The target is the N-terminal hotdog domain-containing protein of the acyl-ACP thioesterase type from Flavobacteriaceae. Its site spans several β-strands and a neighbouring helix, and the binder is a 94-residue minibinder.

Target sequence: MHKKIFSFQLTITKDVIDVLNHVNNVYYLQWVQNAAQKHWDLLSTSDLNNKYVWIVLRHEIDYLYAVKLNDEITINTWIENIYGVKSERIVEIKKGNKLVAKAKTTWCLLDKKTMKPIRIPSEIIKLFKAV

Starting binder: MEKRKRIYIASAFNPDGKLLAQAVSEDGKTEYFLFKFDGKFYILIEFQNENGEEEILNFGKASEEQKKEAIKKFKKLAKKNPELKEEVKELEKL

The predicted pose of the binder on its target:
């Protein structure tokens, strides 16, 4: 069974470079957040978004190699694990074949009306698993 | 040679909800999450229960000790992070 991988590319621009000529680490987190949002927007429906809210519990990011102005990076993301009320998302950021950062984000699903943690239903689990 | 950093930054994932802050108990076994959704503030509490299982509660279901610790932790964070002052004022209503 294959994981459903969502991918996109971006080019490093001057607005994400800090005073030390490196990508500010806060923008790696922004890319991780954007990857998750883009992937969920692709898979979700208005019905699901009316019933459920995702909230981040934690990000764990490994910064392996610096990227520079005008580098082209590929961002790959998928759901690695789903258990109870939580899912674990992996984001890999690559320059060519070189892994430059890797993140694990733990998400918690809430019932939108009660704002209480709720077990991830099979309809959502099926969206993340390729057949 | 991987160096792992745990980052708890308030960021919009779902346009309706935003994680604002996170705190950890002294023993590292309880985590507290402050977030905003639809103009209202909420606290989630994650801890390991007596059976060794991870448990996540909303503020209302938490013990009185957990509630007091959560508020104390976020008030302390706001003293060191002025950008959270408005959020802390709302916590005083809990």
């Amino acid at each position: 069974m294959h994981k459903k991988i969502f991918s996109f590319q971006l080019t490093i621009t001057k607005d994400v470079i800090d005073v030390l000529n490196h990508v500010n680490n806060v923008y790696y987190l922004q890319w991780v957040q954007n990857a998750a949002q883009k992937h969920w927007d692709l898979l979700s429906t208005s019905d699901l978004n009316n019933k459920y809210v995702w909230i981040v519990l934690r990000h764990e990011i490994d910064y392996l190699y610096a990227v520079k102005l005008n580098d082209e990076i590929t961002i790959n993301t998928w759901i690695e694990n789903i258990y109870g009320v939580k899912s674990e998302r992996i984001v890999e950021i690559k320059k060519g074949n070189k892994l430059v950062a890797k993140a694990k984000t733990t998400w918690c699903l809430l019932d939108k009306k009660t704002m209480k943690p709720i077990r991830i239903p099979s309809e959502i689990i099926k969206l993340f698993k390729a057949v | 040679m991987e160096k792992r950093k745990r980052i708890y930054i308030a960021s919009a994932f779902n346009p309706d909800g935003k994680l604002l802050a996170q705190a950890v108990s002294e023993d590292g076994k309880t985590e507290y999450f402050l977030f905003k959704f639809d103009g209202k503030f909420y606290i989630l509490i994650e801890f390991q229960n007596e059976n060794g299982e991870e448990e996540i509660l909303n503020f209302g279901k938490a013990s009185e000790e957990q509630k007091k610790e959560a508020i104390k932790k976020f008030k302390k964070l706001a003293k060191k992070n002025p950008e959270l002052k408005e959020e802390v004022k709302e916590l005083e209503k809990l």

All structures and effects described here are computed predictions, plausible but untested by experiment.

At the start, binder F13 nestles among target A36, Q37, W40, W54 and W107. The binder's sheet covers a hydrophobic patch around target I55, L110, M115 and P117, and nearby glutamates pair with target R58 and K86. Below, residues belong to the binder unless marked as the target's.

The first mutant, L44W on strand 4, is predicted to bind worse than the start. The leucine rests against target L110 and P117, where an indole may be too bulky, although the mutant cannot be placed reliably enough to tell.

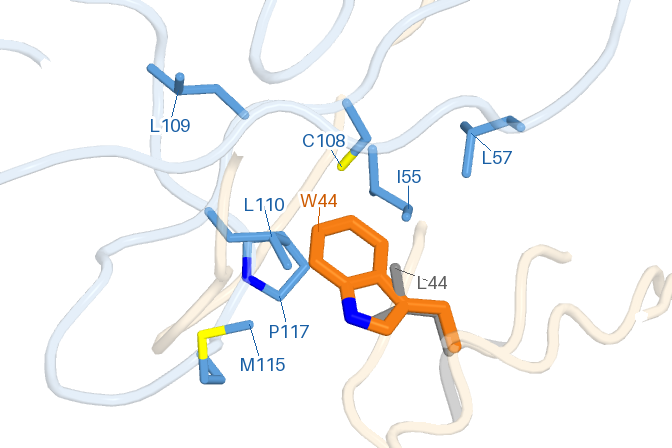
L44W overlaid on the earlier pose, with the old side chain gray, the new one orange, and target residues including L110 and P117 blue. Only one of the repeated predictions is pictured each time, with dashes for its possible hydrogen bonds; the description keeps to bonds found in a majority of the models.

Combining L19H, L44I and I56D on strands 2, 4 and 5 also ranks worse. Its pose is uncertain, but I56 lay against target K86 and P117, and putting polar groups there and at position 19 plausibly spoils a hydrophobic face.

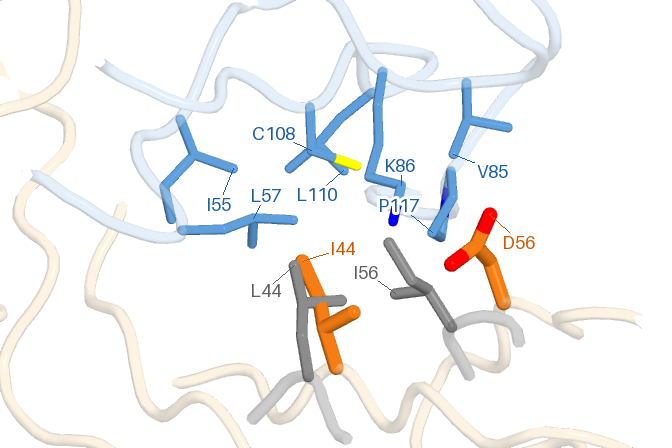
I56D and L44I with target K86, L110 and P117.

E2F, in the N-terminal loop, is predicted to boost binding and becomes the current lead. The glutamate had no steady partner, whereas the ring meets target L64, probably burying extra nonpolar surface.

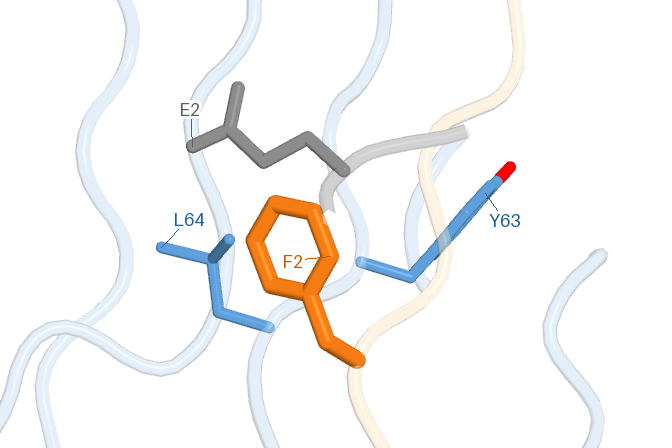
E2F beside target Y63 and L64, with the old binder overlaid on the new pose.

With F2W plus K5Y and R6N on strand 1, predicted binding is weaker. In the current lead, F2 touches target L64, K5 forms a backbone hydrogen bond with target I61, and R6 lies against target E60. The mutant has no dependable pose, so the cause is unresolved.

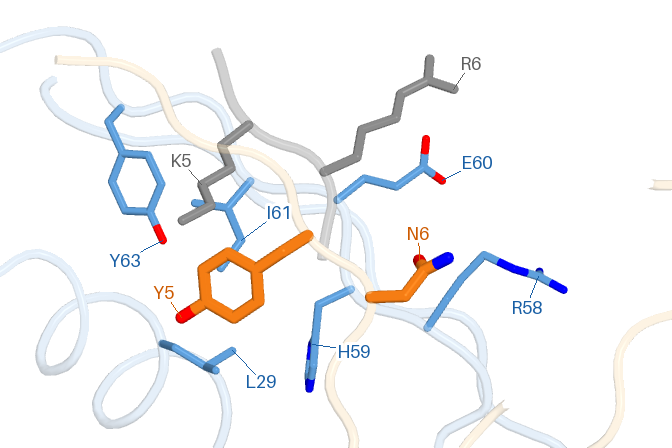
K5Y and R6N overlaid on the earlier pose, near target E60, I61 and Y63.

R6L, F33V and Y42Q together rank worse, again with uncertain placement. The original residues, on strands 1, 3 and 4, contact target E60, L57 and M115 respectively, and smaller replacements may loosen that fit.

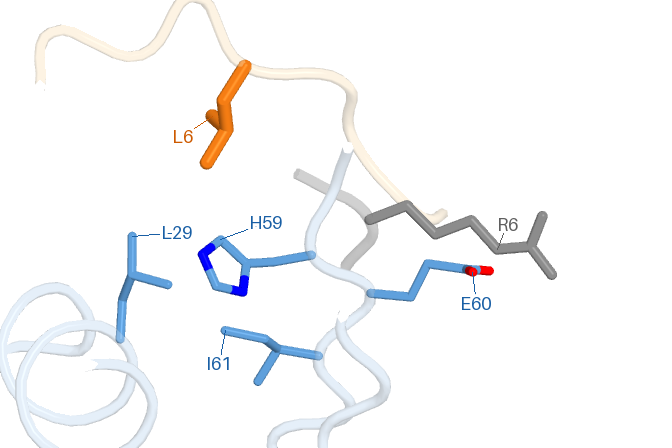
R6L overlaid on the earlier pose, near target H59 and E60.

The mutant R6H, S11W, A12Q is predicted to bind far worse. Loop residues S11 and A12 only graze the target, near its Q33 and W54. Larger side chains might crowd this loop out, but no trustworthy pose confirms it.

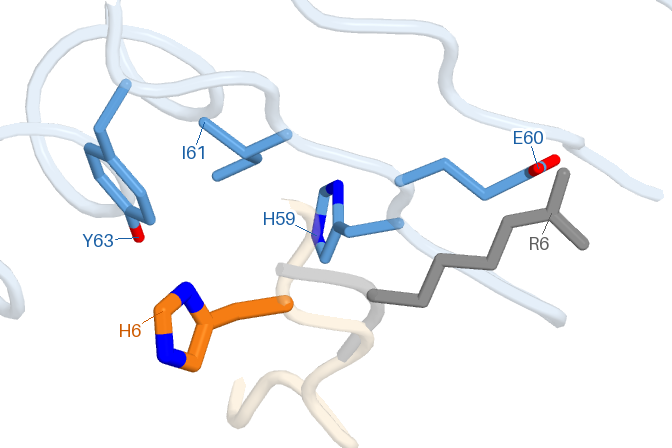
R6H with target H59, E60 and I61.

Pairing F13L with I56V ranks better, and both are kept. Leucine occupies the same largely aromatic pocket as the phenylalanine, with its backbone hydrogen-bonding to target W54 where the old one bonded to target Q37. Valine keeps target C108 and P117 while trading target L57 for V85 and K86. Either adjustment could account for the gain.

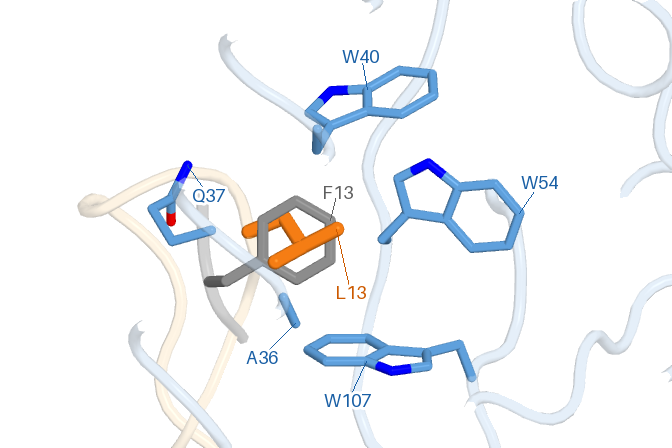
F13L among target A36, Q37, W40, W54 and W107.

F35W, on strand 3, is predicted to diminish binding sharply. Both rings touch target I55, L110 and M115, so the contacts do not explain the drop. The larger ring may strain an already snug fit.

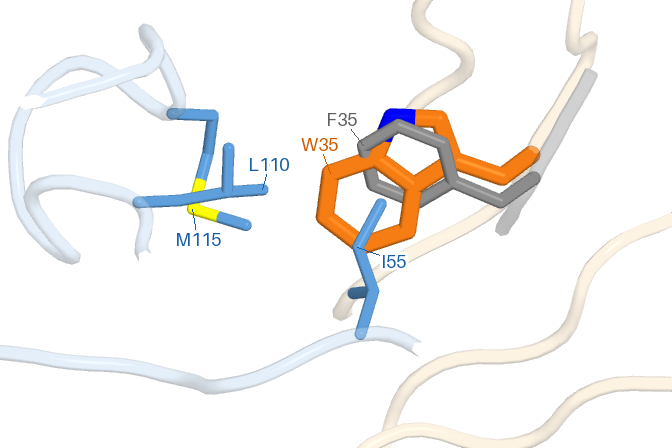
F35W with target I55, L110 and M115.

Predicted binding is stronger with the loop mutations A12T, G17V and G60D, which all enter the current lead. Where alanine made only glancing contact, T12 hydrogen-bonds to the backbone of target W54 and, through its own backbone, to target Q33. Neither glycine had a steady partner, but V17 now meets target V53 and M115, and D60 brushes target K116. Nearby, N14 gains hydrogen bonds and D16 a salt bridge, while E31 loses its bridge to target R58. A better-anchored loop may outweigh that loss.

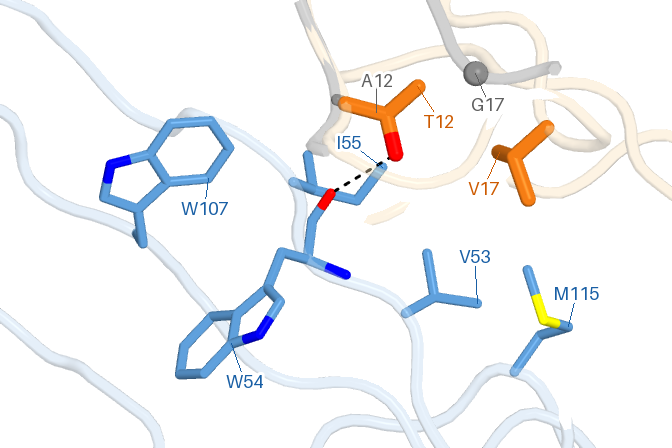
A12T and G17V with target V53, W54 and M115.

N14A, F37Y and N58A leave predicted binding about the same and are not kept. Loop residue 14 loses its hydrogen bonds to the backbone of target Y52 and W54 but still touches target V53. On the sheet, Y37 retains target K112 and M115, and A58 retains target K116. The lost bonds seem dispensable, at least in this combination.

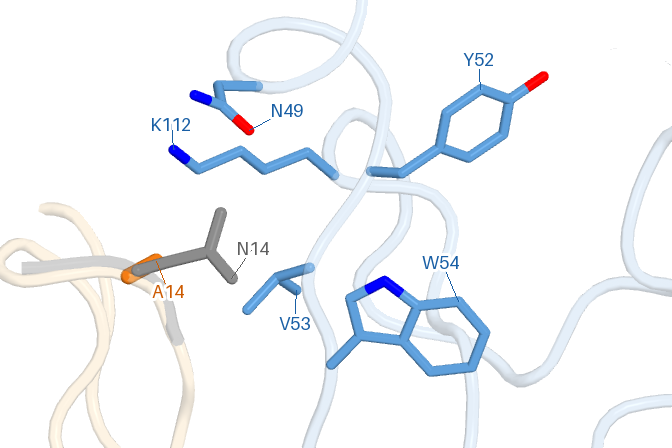
N14A with target Y52, V53 and W54.

K3L, on strand 1, ranks level with the current lead, which stays. The lysine only skimmed the target, while leucine lies against target Y63 and pairs with its backbone, so added contacts need not bring an advantage.

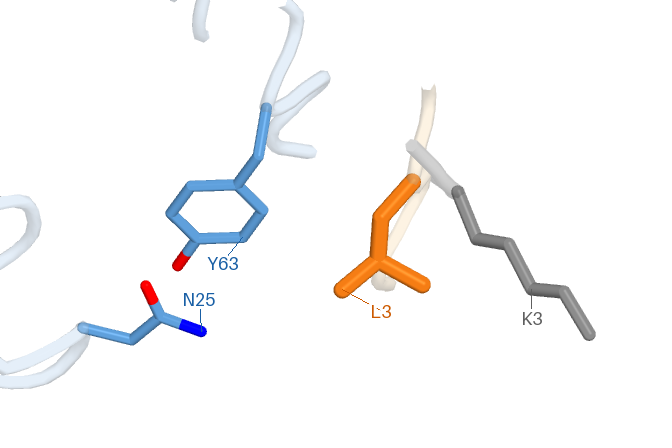
K3L with target N25 and Y63.

The combination of F2I, D16G and L57E ranks far worse. I2 still reaches target L64, and position 57 on strand 5 stays at the fringe of target P117. Glycine removes the salt bridge from D16 to target K112 and may slacken the loop, a plausible cause that is not tested alone.

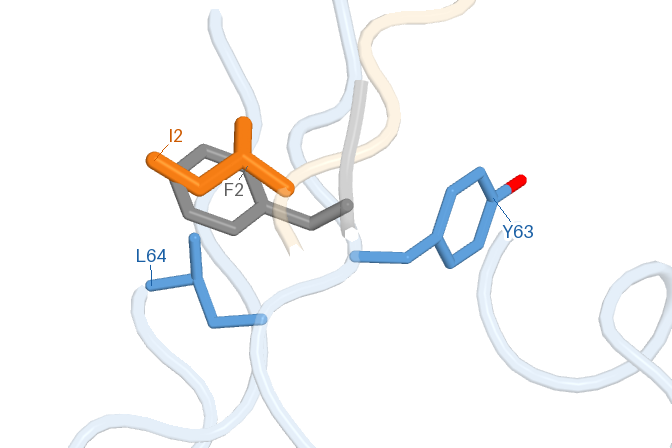
F2I with target Y63 and L64.

E46N, on strand 4, makes little difference to predicted binding and is set aside. Salt bridges to target R58 and K86 give way to a hydrogen bond with target K86 and contact with target L57, apparently an even exchange.

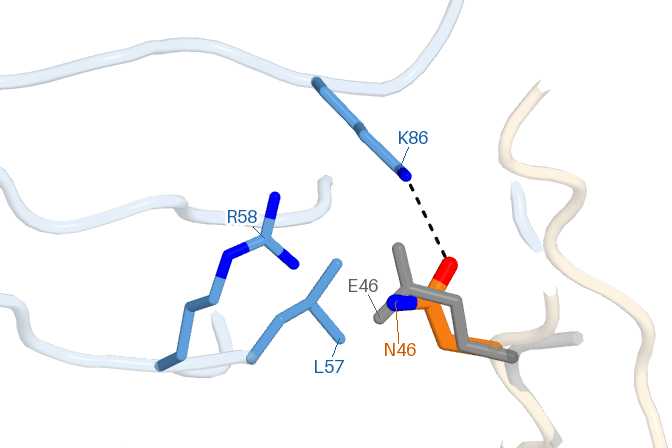
E46N with target L57, R58 and K86.

The loop mutation K61R ranks about the same and is not adopted. Lysine scarcely reaches target K116, and arginine keeps the positive charge without finding a lasting partner.

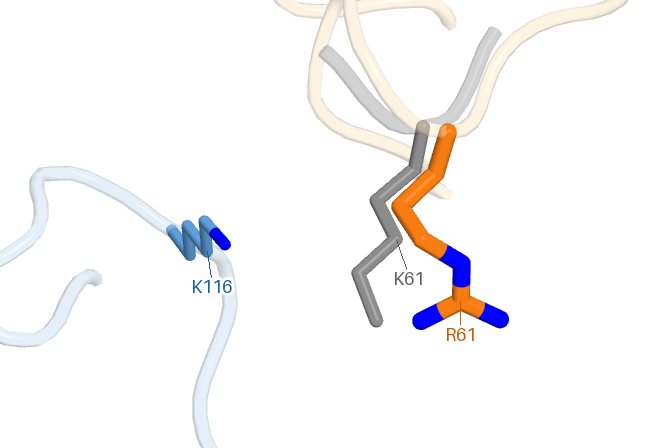
K61R with target K116.

With E31W on strand 3, predicted binding is essentially unchanged, so the current lead stands. The glutamate now only skirts target L57 and R58, and the tryptophan, despite its size, settles against nothing on the target.

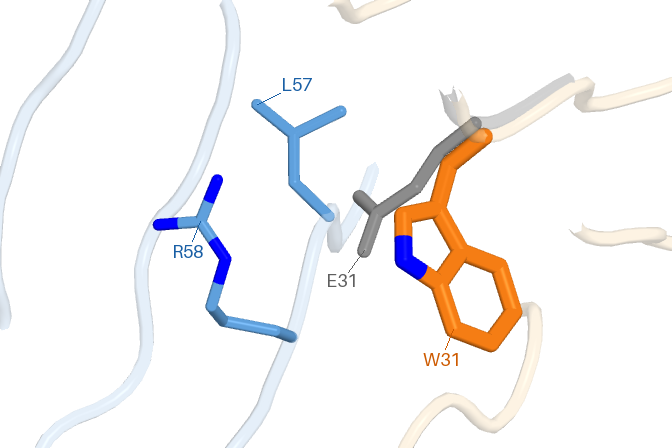
E31W with target L57 and R58.

The mutant F33V, L57I, N58S is predicted to bind better and becomes the current lead. Position 33 gives up target L57 for a light touch on target I55, while I57 and S58 keep their predecessors' contacts with target P117 and K116. These local changes do not explain the gain, but E31 now meets target L57 and V56 meets target C108, suggesting that the sheet settles differently. F33V also appeared in a mutant that ranked worse, a reminder that a group's outcome need not apply to each member.

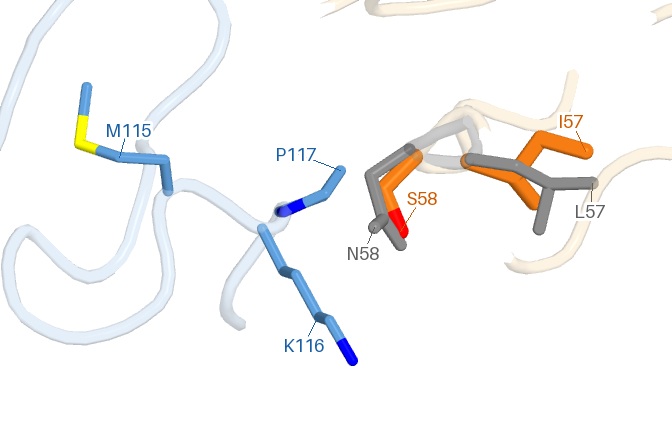
N58S and L57I with target M115, K116 and P117.

Predicted binding is much weaker with R6K, Y42L and S58W. Lysine stays against target E60 but loses the arginine's salt bridge to it and its contact with target R58. L42 still touches target M115, and W58 spreads across target M115 and K116. Meanwhile D60 loses a salt bridge to target K116 and L44 leaves target I55, so the cost may be shared among several sites.

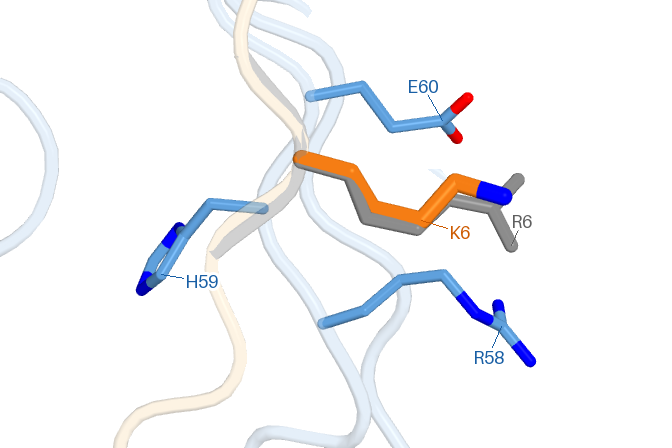
R6K with target R58, H59 and E60.

V33I, on strand 3, ranks better and is carried forward. Valine hardly reached target I55, whereas isoleucine sits against both target I55 and L57, its extra carbon probably filling a hydrophobic gap. Elsewhere, E54 swaps its salt bridge to target K86 for a backbone hydrogen bond.

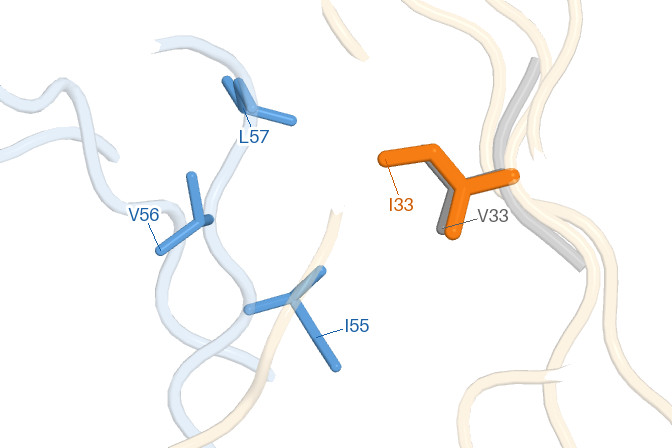
V33I with target I55, V56 and L57.

V56L, on strand 5, is predicted to bind about as well as the current lead and is not kept. Leucine exchanges target V85 for target L57 while holding target C108 and P117, so either aliphatic shape seems to fit.

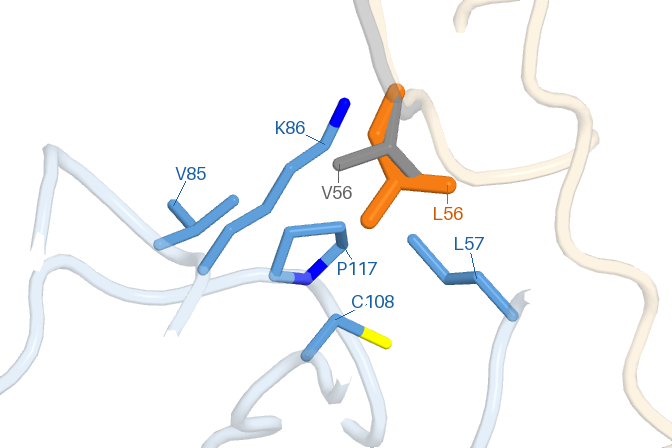
V56L with target L57, V85, C108 and P117.

The best design is the one reached with V33I, and it ranks far better than the start, with a confidently predicted interface. It carries E2F, A12T, F13L, G17V, F33I, I56V, L57I, N58S and G60D.

Final binder: MFKRKRIYIASTLNPDVKLLAQAVSEDGKTEYILFKFDGKFYILIEFQNENGEEEVISFDKASEEQKKEAIKKFKKLAKKNPELKEEVKELEKL

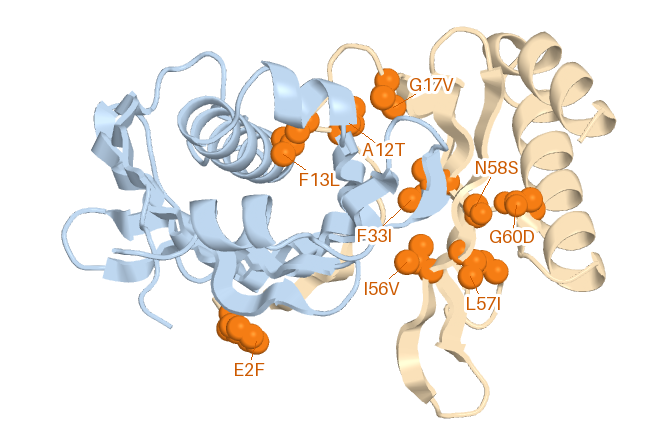
The final complex, with the target pale blue, the binder pale orange, and side chains that differ from the start as orange spheres.

The predictions favor a binder whose first strand pairs with the backbone of target H59, I61 and Y63, preceded by a phenylalanine at position 2 to cover target L64. In the following loop, they favor leucine at 13 for the pocket by target W40, W54 and W107, a hydrogen-bonding threonine at 12, and valine at 17 against target V53, although each arrived alongside other mutations.

Across the sheet, the preference is for closely sized hydrophobic side chains: isoleucine at 33, phenylalanine at 35, leucine at 44, and valine or leucine at 56. Around them, R6, D16 and D60 pair with target E60, K112 and K116, while positions 3, 31, 46 and 61 tolerate the substitutions tried. The clearest thing to avoid is tryptophan at 35 or 44. Combined mutants also caution, less directly, against replacing R6 or D16, putting bulky residues at 11 and 12, or adding polar groups to the hydrophobic face.